The target is a bacterial glutathione S-transferase, a member of an enzyme family that attaches glutathione to reactive compounds.

Target sequence: MKLYFAPGTCALAPHIALEWASANYDTQGVKLGDPVYLKVNPLGAVPALEDGNRLMTQADAILKYIAEKYPEAELAAQGTIDSNYELDKWLAFLTGDLHPAFYPYFSPGRYTVDESEEAYAKVRQAGSLLIAKFLTHLDHHMKGKNHIALGKRTIADPYAFAMLRWAQPLDQYPELKRFFDSMMEDTGVIAALKMQGIK

Starting sequence of the 75-residue minibinder: MPDSVEAIVDVEEAQRLAKLAVEDPEAFKNDPLVQELYEFLKEQGKITEDELLERFKILEEFGLYGAVALILENN

Folding the sequences together gives this model.
């Protein structure tokens, strides 16, 4: 398998999951917008995971693929309605609520036809308010917990971690800060950060 | 040669530079890490010197210093 990544992106999440699965994989750093990479993934996005002749995209779908390919790593739910719902709900929150809230902050020009800096500032402000709302919700959920879902390591943990790196410092979110600091001590997380050349 | 913005600056340095961008733009422009960031990003065709200053002001305004790479490298 080959993971295509760009440092500082959510591609860190499937990278950590591959480490936790003890998978055999290679990494390839790419520059977003590079014409060479557009031949690999026409959307130009990361992460992308190549497995044989198949290219897989979308971080949440890639995480689920890794969890199913390496069932011995136990990164998924336990196959009951309640456990499946809990993991699926937190993955849906991460991919549908928290992750998209950063895009108005990173790329305000996608969300307004007015190219003035005043309009961009308002779009960024809307993004920052959504980020704060969703981090507050996640912080409350983490009270008394060491993992995002199911009381154990799952694919939700590295996806949350990747976005929490963007939200630093986490001083306003004490339970998320505790979770983040614990993840920074994880040997798979340390290995993924080192391989990507990021701190 | 660093391979990324995050290899040059961590979140603590990003916070310091963001405050500096607002408080003293001339000191910001002369900071050794800012000069290294500019040369790295300029080589990739991603940012001008004035844009670098403005992106750090945006980081200071919203306090999301861990997003430094994404703010600097997005179009």
């Amino acid at each position: 398998m080959k993971l295509y990544f760009a440092p500082g992106t959510c591609a860190l999440a499937p990278h950590i999951a591959l480490e936790w699965a003890s998978a055999n994989y290679d990494t390839q750093g790419v520059k977003l917008g590079d014409p060479v990479y557009l031949k690999v993934n026409p959307l130009g996005a990361v992460p992308a995971l190549e497995d044989g002749n198949r290219l897989m995209t979308q971080a949440d779908a890639i995480l689920k693929y890794i969890a199913e390919k390496y069932p011995e790593a136990e990164l998924a739910a336990q196959g009951t309605i309640d456990s499946n719902y809990e993991l699926d709900k937190w993955l849906a929150f991460l991919t549908g609520d928290l992750h998209p809230a950063f895009y108005p902050y990173f790329s305000p020009g996608r969300y307004t036809v007015d190219e003035s800096e005043e309009a961009y500032a308002k779009v960024r402000q809307a993004g920052s308010l959504l980020i704060a709302k969703f981090l507050t919700h996640l912080d409350h959920h983490m009270k008394g917990k060491n993992h995002i879902a199911l009381g154990k390591r799952t694919i939700a943990d590295p996806y949350a971690f990747a976005m929490l790196r963007w939200a630093q410092p986490l001083d306003q979110y004490p339970e998320l800060k505790r979770f983040f600091d614990s993840m920074m001590e994880d040997t798979g997380v340390i290995a993924a950060l080192k391989m990507q050349g990021i701190k | 040669m660093p391979d990324s913005v995050e290899a040059i600056v961590d979140v603590e340095e990003a916070q310091r530079l963001a405050k500096l961008a607002v408080e003293d733009p001339e000191a910001f422009k002369n900071d050794p890490l800012v000069q290294e960031l500019y040369e790295f990003l300029k080589e990739q065709g991603k940012i001008t010197e004035d844009e670098l200053l403005e992106r750090f002001k945006i980081l200071e305004e919203f306090g999301l210093y861990g997003a430094v790479a994404l703010i600097l490298e997005n179009n």

The site combines the target's helical aromatic residues Y105, F106 and W166 with the basic R124 and R165 and loops around P7, Q168 and I198. All structures and binding outcomes here are computed predictions, not measurements. Each mutant is made from the best design so far and compared with it.

## F62→Y

F62, in binder helix 4, rests against target Y105, R124, Q125 and S128. With tyrosine, predicted binding is essentially unchanged, and F62 stays. The ring keeps those contacts, while its hydroxyl adds a hydrogen bond to the target's A121 backbone that apparently brings little net gain.

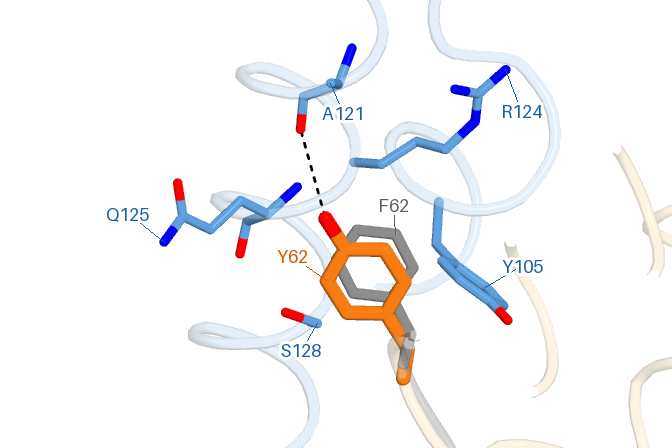
F62→Y beside target Y105, A121, R124, Q125 and S128, with the old side chain gray, the new one orange and target residues blue. The close-ups each come from a single predicted structure, whose polar contacts are dashed; the text goes by what most predictions agree on, which may be fewer bonds.

## L64→V

The binder's loop residue L64 touches target Y105 and A167. Valine sharply reduces predicted binding and is not kept. The mutant cannot be placed reliably on the target; a shorter, β-branched side chain may fit this spot poorly or strain the loop.

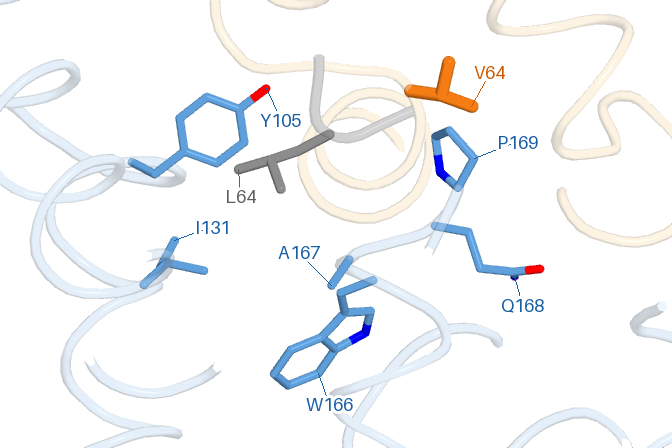
L64→V laid onto the earlier design's pose, near target Y105, I131, W166 and A167.

## I8→D

I8 lies in a binder loop and has no steady contact with the target. Aspartate is computed to be unfavorable, so I8 remains. D8 reaches target I198, but the binder shifts: its S4 leaves target P7, and its E6 loses target I198 and a salt bridge to R165. These losses probably outweigh the new contact.

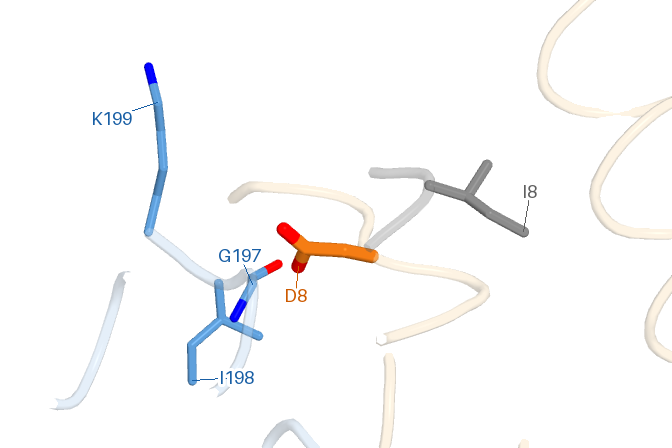
I8→D near target G197, I198 and K199, with the old binder laid onto the new pose.

## S4→I

In the same binder loop, S4 sits against target P7. Predicted binding is greatly reduced with isoleucine, and the substitution is dropped. No dependable pose emerges, so it is only an inference that the position needs something small or polar.

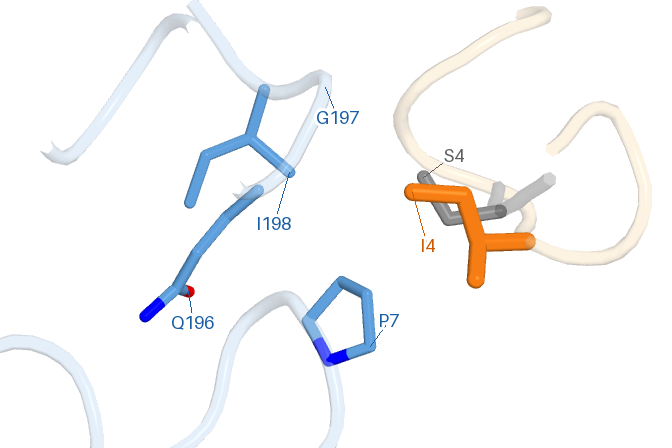
S4→I with target P7, Q196, G197 and I198.

## A67→W

Binder loop residue A67 contacts target F106 and W166 and shares a backbone hydrogen bond with the latter. Tryptophan is computed to be strongly unfavorable, and A67 stays. The mutant's placement is uncertain, plausibly because an indole cannot fit where a methyl group meets these rings.

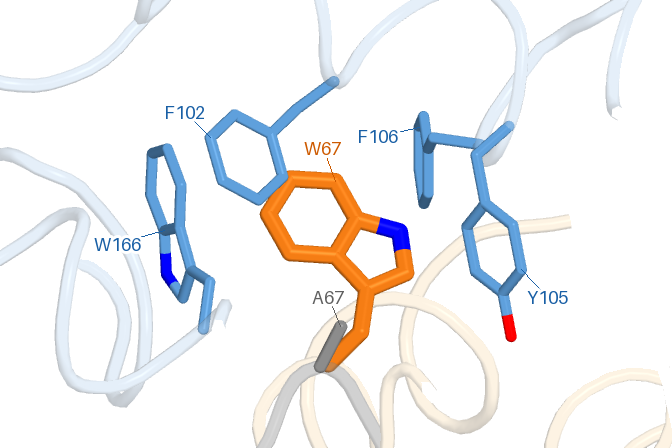
A67→W among target F102, Y105, F106 and W166.

## G66→A

The adjacent binder residue, G66, forms a main-chain hydrogen bond with target Q168. Adding a methyl group reduces predicted binding severely, so glycine is retained. The model gives no trustworthy arrangement of the complex. The loop may need glycine's compactness or its unusual range of backbone angles.

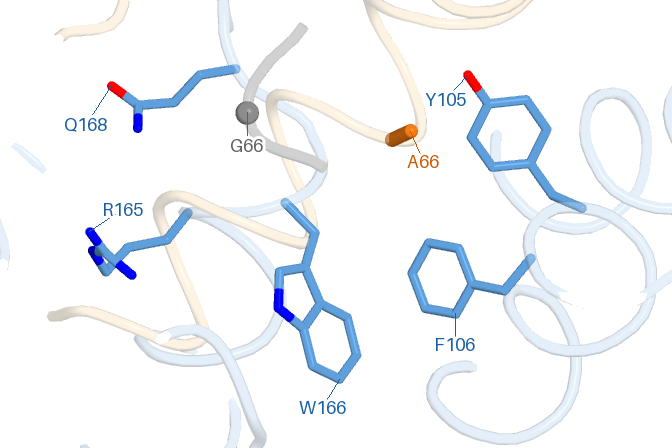
G66→A laid onto the earlier design's pose, near target Y105, F106, R165, W166 and Q168.

## L70→A

L70, in binder helix 5, lies against target F106 and W166. Trimming it to alanine leaves predicted binding about the same, and the mutant is not adopted. A70 touches only target F106, suggesting that leucine's contact with W166 contributes little.

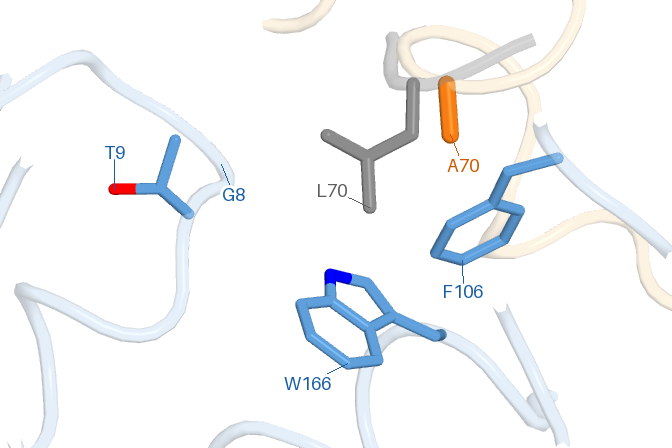
L70→A facing target G8, T9, F106 and W166.

## A67→F

Phenylalanine replaces the binder alanine that meets target F106 and W166. Predicted binding is reduced, though less than with tryptophan, and alanine remains. F67 preserves both contacts and the backbone hydrogen bond, and also reaches target F102 and Y105. The contacts alone do not explain the loss, but the trend with size suggests crowding.

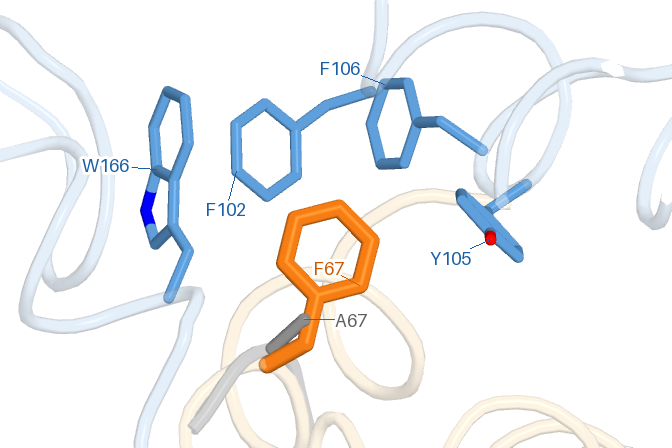
A67→F among target F102, Y105, F106 and W166.

## L70→E

This substitution puts a charge where binder L70 touches target F106 and W166. Predicted binding is effectively unchanged, so leucine stays. Glutamate contacts both rings, perhaps through its methylene groups, and the position does not appear to require a hydrophobic residue.

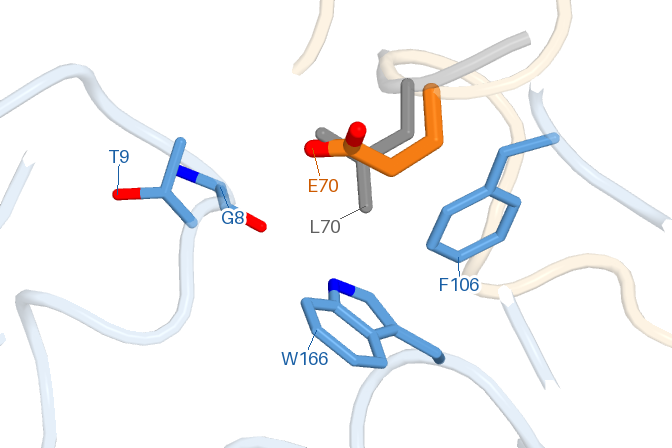
L70→E facing target G8, T9, F106 and W166.

## D3→E

D3, in the binder's N-terminal loop, makes no lasting target contact. Lengthening it to glutamate leaves predicted binding roughly unchanged, and D3 is retained. E3 has no steady partner either, which likely explains the indifference.

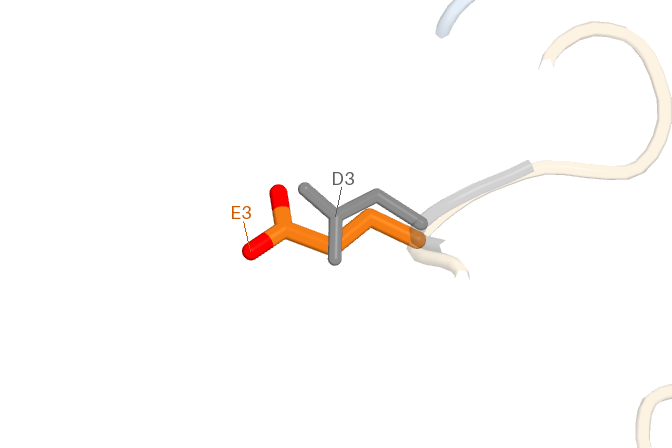
D3→E, with no target residue close enough to be drawn.

## L70→H

Histidine replaces the binder leucine beside target F106 and W166. Predicted binding is improved, and this mutant becomes the best design so far. H70 keeps both contacts, touches target T9, and hydrogen-bonds to target W166 and the G8 backbone. Its ring probably combines packing with polar bonding in a geometry that leucine, alanine and glutamate do not offer.

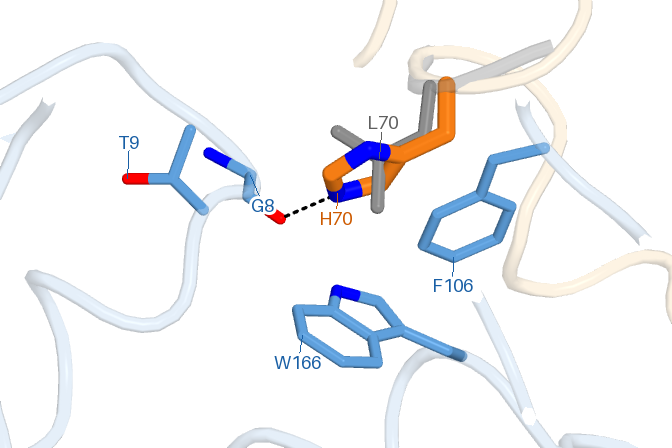
L70→H facing target G8, T9, F106 and W166.

## V9→I

In the H70 design, binder loop residue V9 has no consistent target partner. Isoleucine is computed to be favorable and is carried forward. I9 only grazes target K199, but binder E6 gains contacts with target P7 and G8 and a backbone hydrogen bond with K199. The hydrogen bonds from binder G66 to target Q168 and binder H70 to target W166 disappear. The benefit seems indirect, perhaps from better seating of the N-terminal loop.

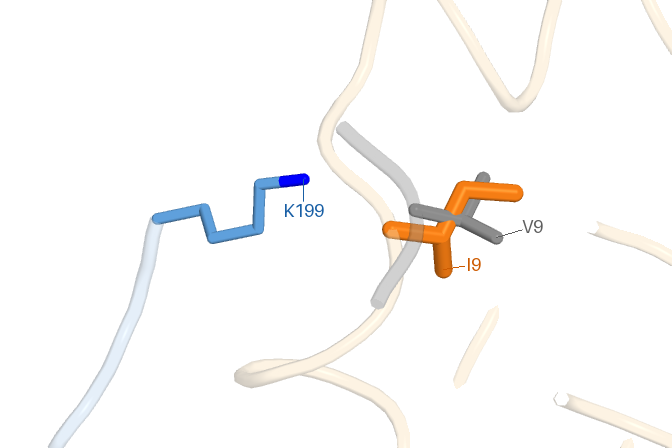
V9→I next to target K199.

## L64→V with H70 and I9

Binder L64 still contacts target Y105 and A167 in this background. With valine, predicted binding is again greatly reduced, and leucine stays. V64 keeps both partners, and binder G66 regains its bond to target Q168. However, binder I58 loses target Y105, and binder R55 comes close to the like-charged target R124. Both valine mutants suggest that leucine's shape helps position the surrounding interface.

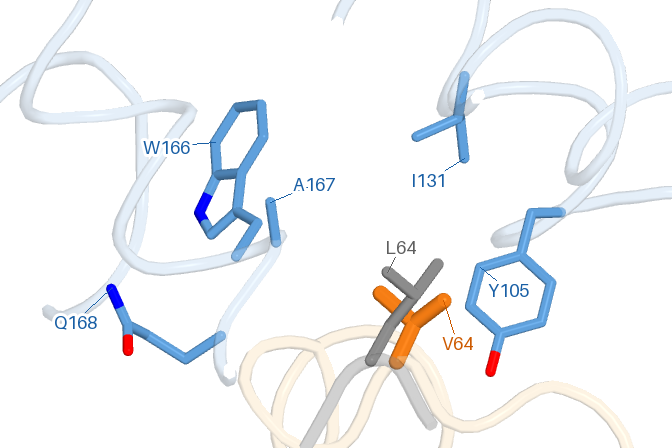
L64→V near target Y105, I131, W166, A167 and Q168.

## E6→I

Binder loop residue E6 touches target P7, G8 and I198, forms a salt bridge with R165 and bonds backbone to backbone with K199. Isoleucine is computed to be unfavorable and is not kept. I6 loses the salt bridge and the G8 contact while retaining the rest, and binder H70 loses its hydrogen bond to target G8. The charge pair likely helps anchor this region.

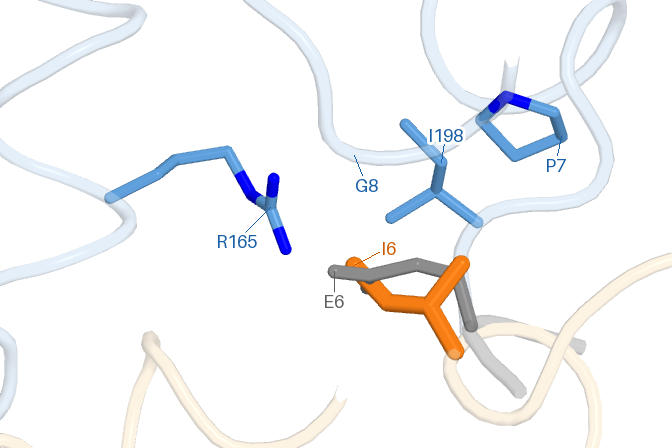
E6→I with target P7, G8, R165 and I198.

## M1→Y

The binder's first residue, M1, does not steadily engage the target. Predicted binding is about unchanged with tyrosine, so methionine remains. Y1 lies against target F5, P7 and G29, but the cost of ordering a flexible terminus may cancel the gain.

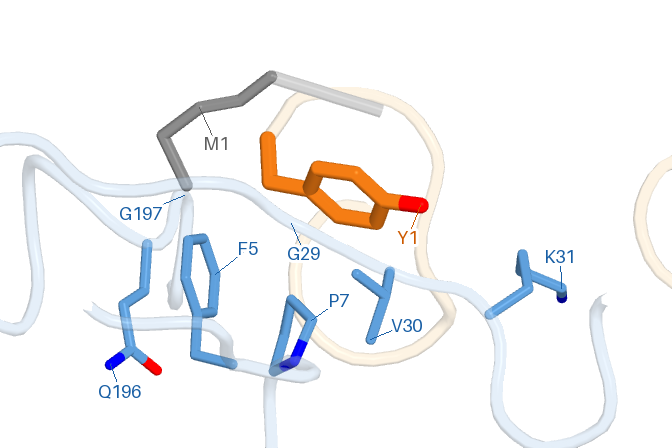
M1→Y near target F5, P7, G29, V30 and K31.

## What the predictions favor

The best design overall carries L70→H and V9→I. Its predicted binding is greatly improved over the start, and its interface is modelled with confidence.

Final sequence: MPDSVEAIIDVEEAQRLAKLAVEDPEAFKNDPLVQELYEFLKEQGKITEDELLERFKILEEFGLYGAVAHILENN

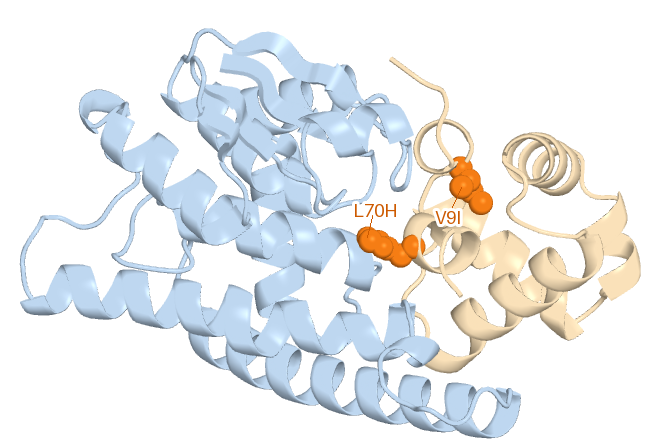
The final complex, with the target pale blue, the binder pale orange and the side chains that differ from the start as orange spheres.

The modelled interface centers on binder I58, F62, L64, A67 and I71, which give the target's Y105 and F106 a hydrophobic partner surface. Backbone hydrogen bonds join binder Y65 and A67 to target Q168 and W166, respectively. In this part of the binder, the predictions favor leucine at 64, glycine at 66 and alanine at 67, and accept phenylalanine or tyrosine at 62. Position 70 tolerates varied side chains but does best with histidine, which both packs and reaches the target's G8 backbone.

In the binder's N-terminal loop, the predictions favor serine at 4, glutamate at 6 opposite target R165, and isoleucine at 8 and 9. They argue against large aromatics at 67, alanine at 66, valine at 64, isoleucine at 4 or 6, and aspartate at 8. Extra contacts alone, as at positions 1, 62 and 67, do not ensure better predicted binding.